Biochemist: Which surface of the target is the binder modelled to cover?

Structural biologist: A patch where strands meet helices, mixing nonpolar and charged side chains, on a phage antirepressor N-terminal domain-containing protein from Bacillaceae. Every structure and binding outcome here is computed rather than measured.

Biochemist: The target sequence is: MTKQTIVDVPEQKVVAVEKQLVNFNGAEIMAVKANDEKIYVGVKWVCKGIGLSADQMRNERRKIQSDLVLNKGGSNLTLPTNSGIQEVLCIELNYLPLWLAKISITPNMRSNQ

The starting design, a 74-residue minibinder, is: MSIFEKIKTKEYKEKIKKDPLKVQEELEKEIKEEAKKNPDIKDPKWYYAEVLFPYAMTYIDVLLEEKEKKKKKQ

Backbone model:
Amino acid sequence: MTKQTIVDVPEQKVVAVEKQLVNFNGAEIMAVKANDEKIYVGVKWVCKGIGLSADQMRNERRKIQSDLVLNKGGSNLTLPTNSGIQEVLCIELNYLPLWLAKISITPNMRSNQ
Amino acid sequence: MSIFEKIKTKEYKEKIKKDPLKVQEELEKEIKEEAKKNPDIKDPKWYYAEVLFPYAMTYIDVLLEEKEKKKKKQ
């Protein structure tokens, strides 16, 4: 007698389905489409692309995870990186303009495109 | 004029100043319409991502310009 396992698993977890490198302010950033049909971007790549320091990047990661509005668009996704496959903090693309508007803006962040 | 050229114009920046959420909604509709008409656009969601990143940089420029204007008028 064959029994089905109880691990017929849900695809409720948000996981990356497609990956693409996108040009952002002269830098390439990782963007992913997830199984929820949404596009996410890696927060660290965006921060580097707009010229944030390491301290500023830590502050922005903390803000995304703790802000009552921004955390609705934040998710840790498993992505390939130069250091191997890791969980990476990502933000849903629709929240990107709101997040950027809440960053301390400096002149070196200006669009060069 | 392409979407990429349009979002860099002064006219577009003025729209962002007035109502940035409305501008983003209109941009999303324009992208969907263009994707239906243009056979070179194979995935509208990826095309949306390619447009939204330059839009976000334009939005940063608007915010910087508004801060500079407030600084001068005080």

Would the binder's D40N variant bind better or worse than that design?

Structural biologist: Neither; it is predicted to be about the same. The substitution removes a negative charge from a binder loop. Neither version can be placed reliably on the target, so there are no contacts to compare, and the starting design remains the current lead.

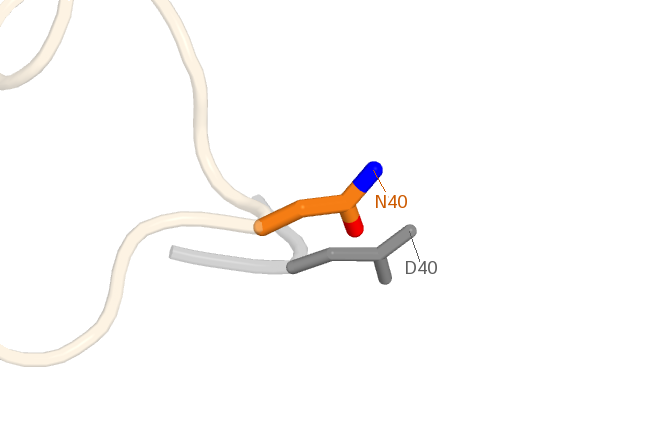
D40N, with the old side chain gray and the new one orange; target residues, blue in close-ups, are too distant to appear here. Here and below, any dashes link polar atoms that lie close in one sampled model; a bond that most other predictions lack is treated as absent in the text.

Biochemist: Does K8R+E50W+I60M help or hurt?

Structural biologist: It hurts predicted binding. Position 8 is in the binder's first helix, and 50 and 60 are in its fourth. This candidate also lacks a dependable placement, so contacts don't explain the drop, and no single substitution can be blamed.

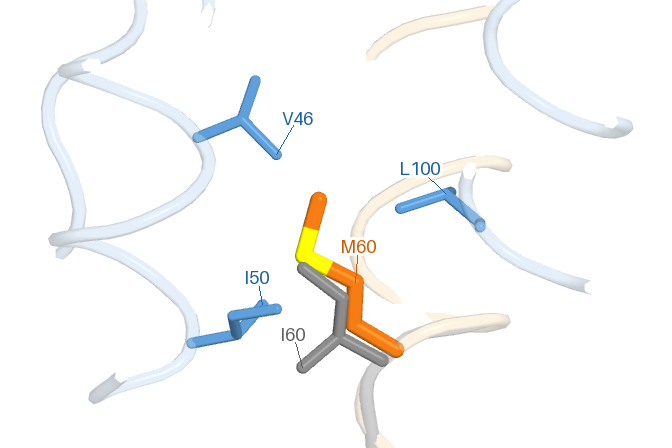
I60M near target V46, I50 and L100, with the old binder laid onto the new pose.

Biochemist: Is K45L worth making?

Structural biologist: Probably, yes; a large gain in binding is predicted. The previously uncertain binder now takes a defined position, with L45, in its fourth helix, against target K33, E37, K38 and I39. Leucine plausibly suits the isoleucine and the carbon stems of those charged residues, whereas lysine may have been repelled by the target's lysines. This candidate becomes the current lead.

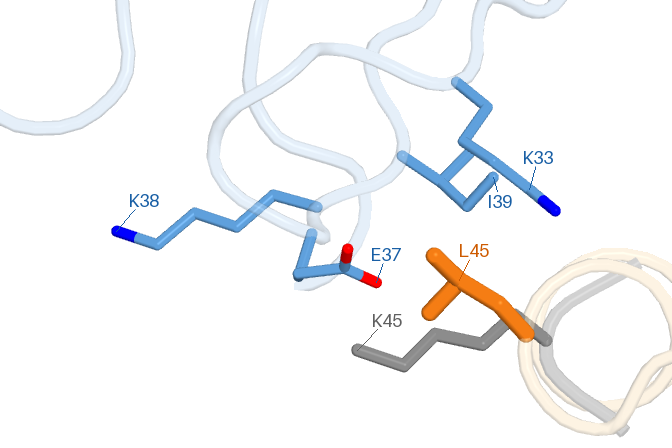
K45L with target K33, E37, K38 and I39.

Biochemist: Does adding Q24Y make the binder stick better?

Structural biologist: No, it makes predicted binding far worse. Q24, in the binder's third helix, hydrogen-bonds to the backbone of target N94, and with tyrosine the whole placement becomes uncertain. The bulky ring probably cannot reproduce the bond made by glutamine's flexible amide. Q24 stays.

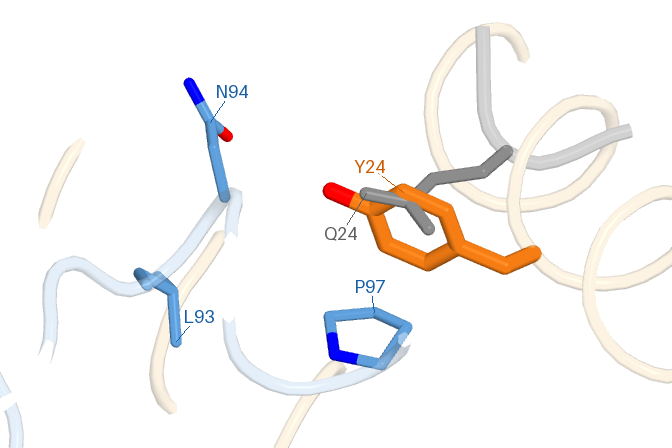
Q24Y with target L93, N94 and P97.

Biochemist: Would W46Y bind better or worse than the current lead?

Structural biologist: Far worse, by prediction. W46, in the binder's fourth helix, hydrogen-bonds to target E18 and lies across target E18, K19, Q20, A31, V32, K33 and I39. The tyrosine candidate has no reliable binding arrangement. Its smaller ring probably cannot cover those strands and supply the same bond, so tryptophan is kept.

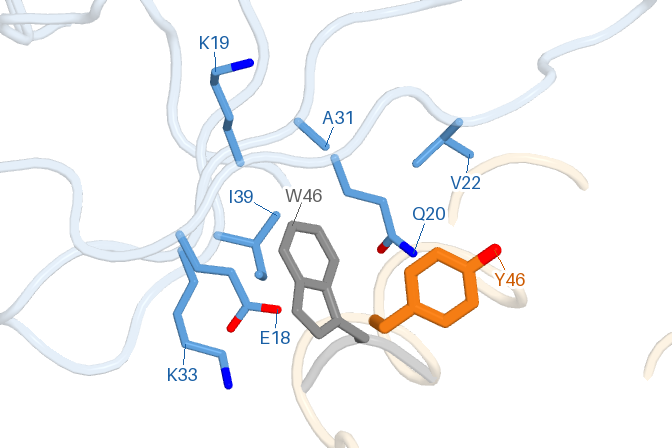
W46Y laid onto the earlier design's pose, with target residues including E18, Q20, A31, K33 and I39.

Biochemist: Does M57D help or hurt?

Structural biologist: It helps predicted binding. M57, also in the binder's fourth helix, rests against target F24 and N25. Aspartate instead forms a salt bridge and a backbone hydrogen bond with target R110. Binder A56 and I60 also gain contact with target F24, and I60 with target R110. Pairing with the arginine may settle this stretch of helix against the surface. M57D joins K45L in the current lead.

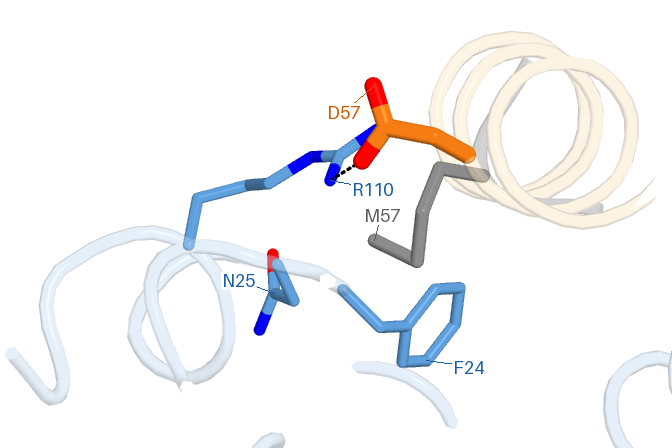
M57D with target F24, N25 and R110.

Biochemist: I'm thinking about F53I. Is it worth it?

Structural biologist: Probably, yes; binding is expected to improve. F53, in the binder's fourth helix, touches target V22, F24, I29, A31, V41, L93 and L96. Isoleucine keeps only V22, F24 and L93 from that set, but binder D57 now meets target F24 and hydrogen-bonds to the backbone of target N25. A smaller hydrophobic residue may let its neighbours sit better, even while touching less itself. F53I is carried forward.

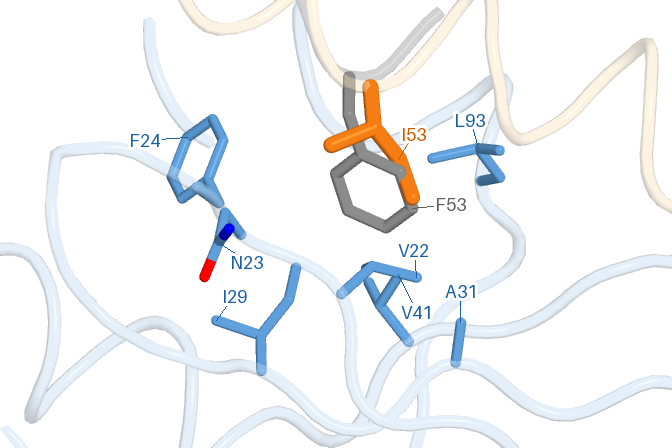
F53I with target residues including V22, F24, I29, A31, V41 and L93.

Biochemist: Does I60L give the binder a better grip?

Structural biologist: No, predicted binding stays roughly where it is. Further along the same helix, I60 nestles against target F24, L100 and R110. Leucine touches target N25 instead, and binder L64 loses contact with target T106. The contacts don't explain why this costs so little, though leucine does preserve size and hydrophobicity. The current lead keeps I60.

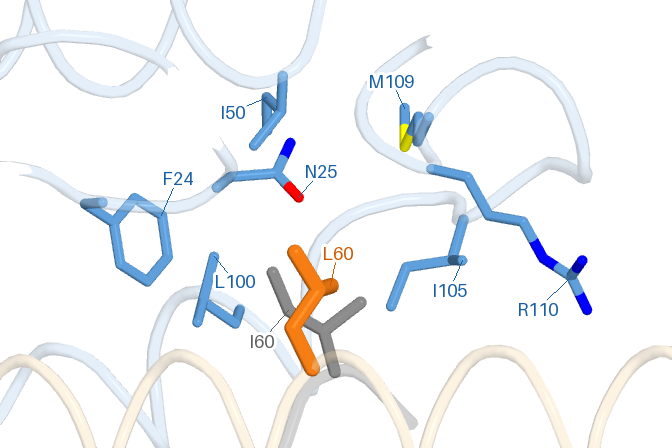
I60L with target residues including F24, N25, L100 and R110.

Biochemist: Before I order E28Q, would it bind better or worse?

Structural biologist: Neither; the prediction is about the same. Both side chains only graze target N94 from the binder's third helix, so the charge seems unimportant. Binder Y48 gains packing and a hydrogen bond with target N94, while binder L52 loses its contact there, and those changes may offset each other. E28Q is not adopted.

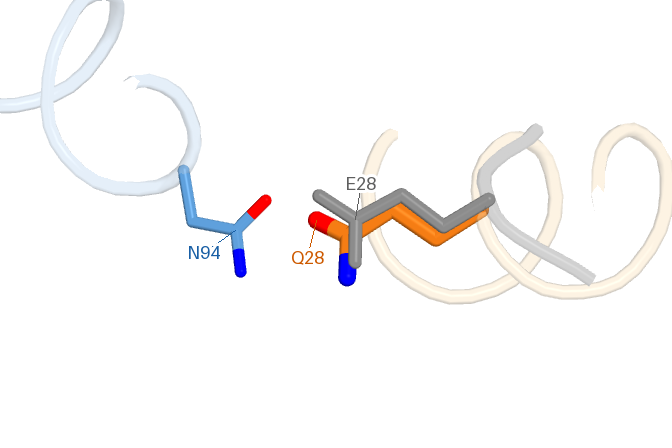
E28Q with target N94.

Biochemist: Does D61Y help or hurt?

Structural biologist: It hurts, according to the prediction. D61, in the binder's fourth helix, makes a salt bridge with target R110, whereas tyrosine finds no lasting contact. Binder D57 also loses its salt bridge and hydrogen bond to that arginine, and binder I60 stops touching it. This suggests that D61 holds the arginine where its neighbours can reach it. The aspartate stays.

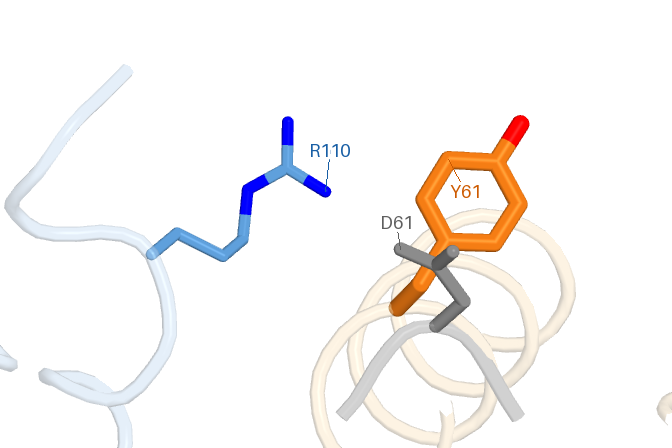
D61Y with target R110.

Biochemist: Would I60V be worthwhile?

Structural biologist: Probably not; binding is predicted to fall. Valine still touches target R110 and picks up target I105, but loses isoleucine's contacts with target F24 and L100. Leucine loses those too without a clear penalty, so they cannot be the whole explanation. Valine's smaller nonpolar bulk may be the difference. I60 is retained.

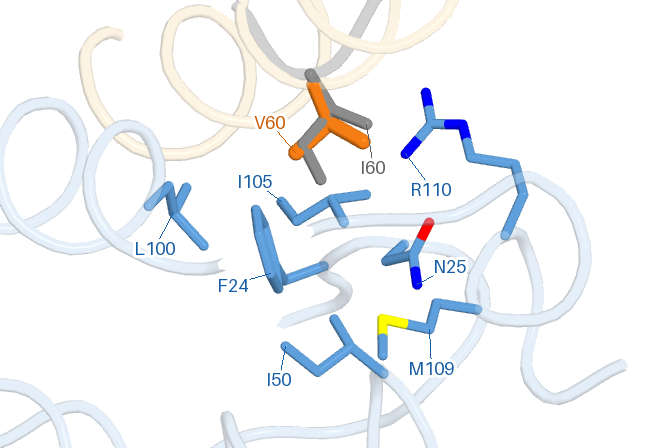
I60V with target residues including F24, L100, I105 and R110.

Biochemist: Does K67L make the binder hold on more tightly?

Structural biologist: No, computed binding is essentially unchanged. K67, late in the binder's fourth helix, hydrogen-bonds to the backbone of target I105. Leucine trades that for packing against target I105 and T106, while binder L64 loses its contact with the threonine. It looks like an even exchange, and the current lead stands.

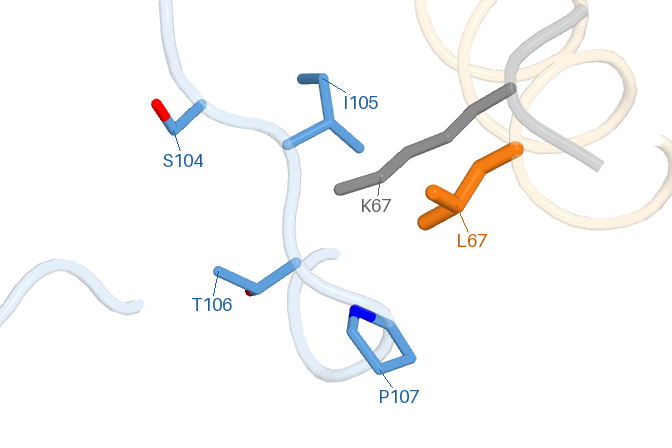
K67L with target S104, I105, T106 and P107.

Biochemist: Would a D57P candidate bind better or worse?

Structural biologist: Worse; predicted binding drops sharply. Proline keeps the contact with target F24, but loses the hydrogen bond to target N25 and both the salt bridge and hydrogen bond to target R110. Binder I60 also parts from target F24 and R110, and binder L52 from target N94. Proline has no charge and no backbone amide hydrogen, so it probably distorts the helix as well as removing the pairing. D57 stays.

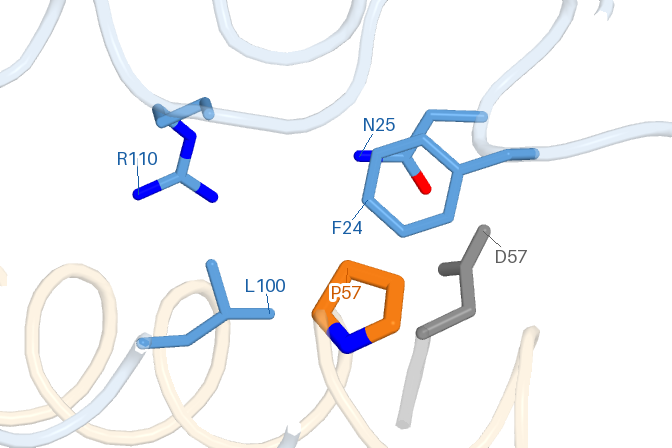
D57P with target F24, N25, L100 and R110.

Biochemist: Does L52M+E66M+K67Y help or hurt?

Structural biologist: It helps modelled binding. All three sit in the binder's fourth helix. L52 touches target L93 and N94, while M52 touches only the leucine. Neither residue at position 66 makes a persistent contact. Y67 gives up lysine's hydrogen bond to target I105 and lies against target P107, and aromatic rings often pair well with proline. Meanwhile, binder D57 loses its contacts with target F24 and N25, and binder L64 its contact with target I105. No substitution is isolated, so the credit belongs to the set, and all three enter the current lead.

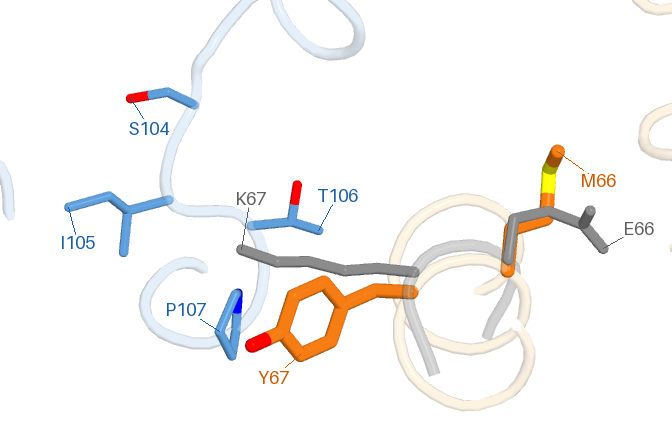
K67Y and E66M with target S104, I105, T106 and P107.

Biochemist: What about W46Y+M52I+I53Y? Is that worth making?

Structural biologist: Probably not; a steep fall in binding is predicted. In the current lead, W46 spans the target's strands, M52 touches target L93, and I53 touches target V22, F24 and L93. This candidate cannot be positioned with confidence. W46Y is a likely contributor, given its effect alone, but the other substitutions may also matter. None is kept.

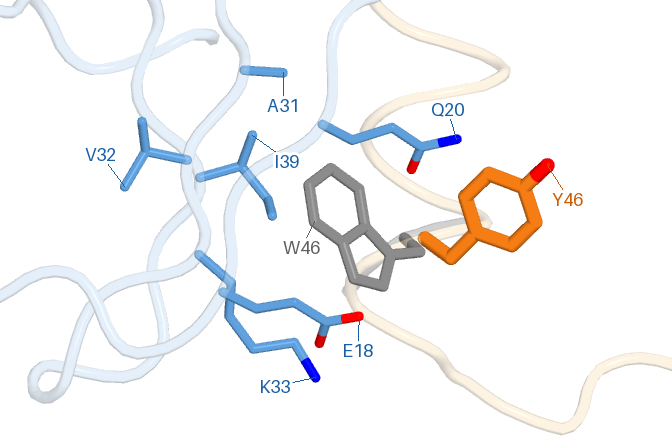
W46Y laid onto the earlier design's pose, with target E18, Q20, A31, V32, K33 and I39.

Biochemist: Does W46K make the binder stick better?

Structural biologist: No, binding is expected to be far worse. With tryptophan's strand packing and hydrogen bond to target E18 removed, no trustworthy placement emerges. Lysine could in principle pair with that glutamate, but it lacks a broad, flat face. Together with the tyrosine result, this suggests that the site depends on tryptophan's size and shape. W46 stays.

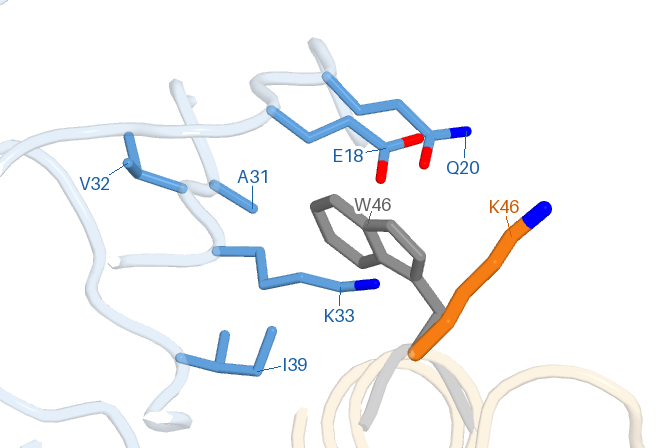
W46K laid onto the earlier design's pose, with target E18, Q20, A31, V32, K33 and I39.

Biochemist: Which design is best overall?

Structural biologist: The one carrying K45L+L52M+F53I+M57D+E66M+K67Y. It is predicted to bind far better than the start, with a confidently modelled interface. Its sequence is: MSIFEKIKTKEYKEKIKKDPLKVQEELEKEIKEEAKKNPDIKDPLWYYAEVMIPYADTYIDVLLEMYEKKKKKQ

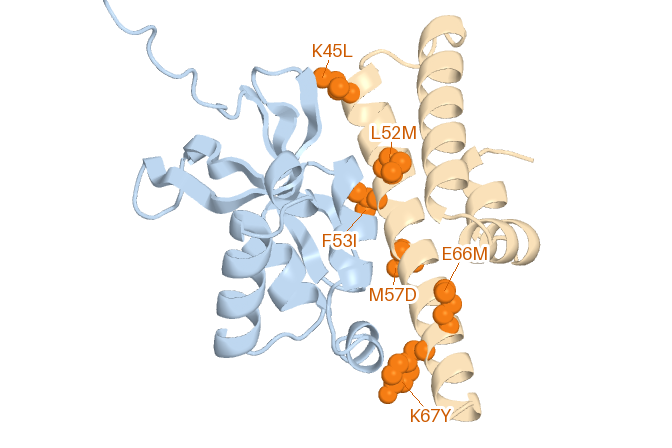
The whole final complex, with the target pale blue, the binder pale orange and side chains that differ from the start as orange spheres.

Biochemist: What does this target want from a binder?

Structural biologist: The predictions favor a long helix with a mostly hydrophobic face and a few well-placed polar groups. At one end, they favor leucine at binder position 45, against target K33, E37 and I39, and tryptophan at 46, covering the strands and bonding to target E18. Nearby, binder D43 forms a salt bridge with target K33.

In the middle, they favor isoleucine over phenylalanine at binder position 53, facing target V22, F24 and L93, and a hydrophobic residue the size of isoleucine or leucine at 60. Aspartates at binder positions 57 and 61 pair with target R110, while binder Q24 reaches from the neighbouring helix to the backbone of target N94.

Binder Y48, M52, Y55, Y59, L63 and Y67 extend the packing along the target's helices, from L93 to P107, although their individual contributions are untested.

The predictions argue against lysine at binder position 45, tyrosine or lysine at 46, tyrosine at 24 or 61, proline at 57 and valine at 60. They favor side chains that fit their own site while leaving their neighbours' packing and charge pairing well supported.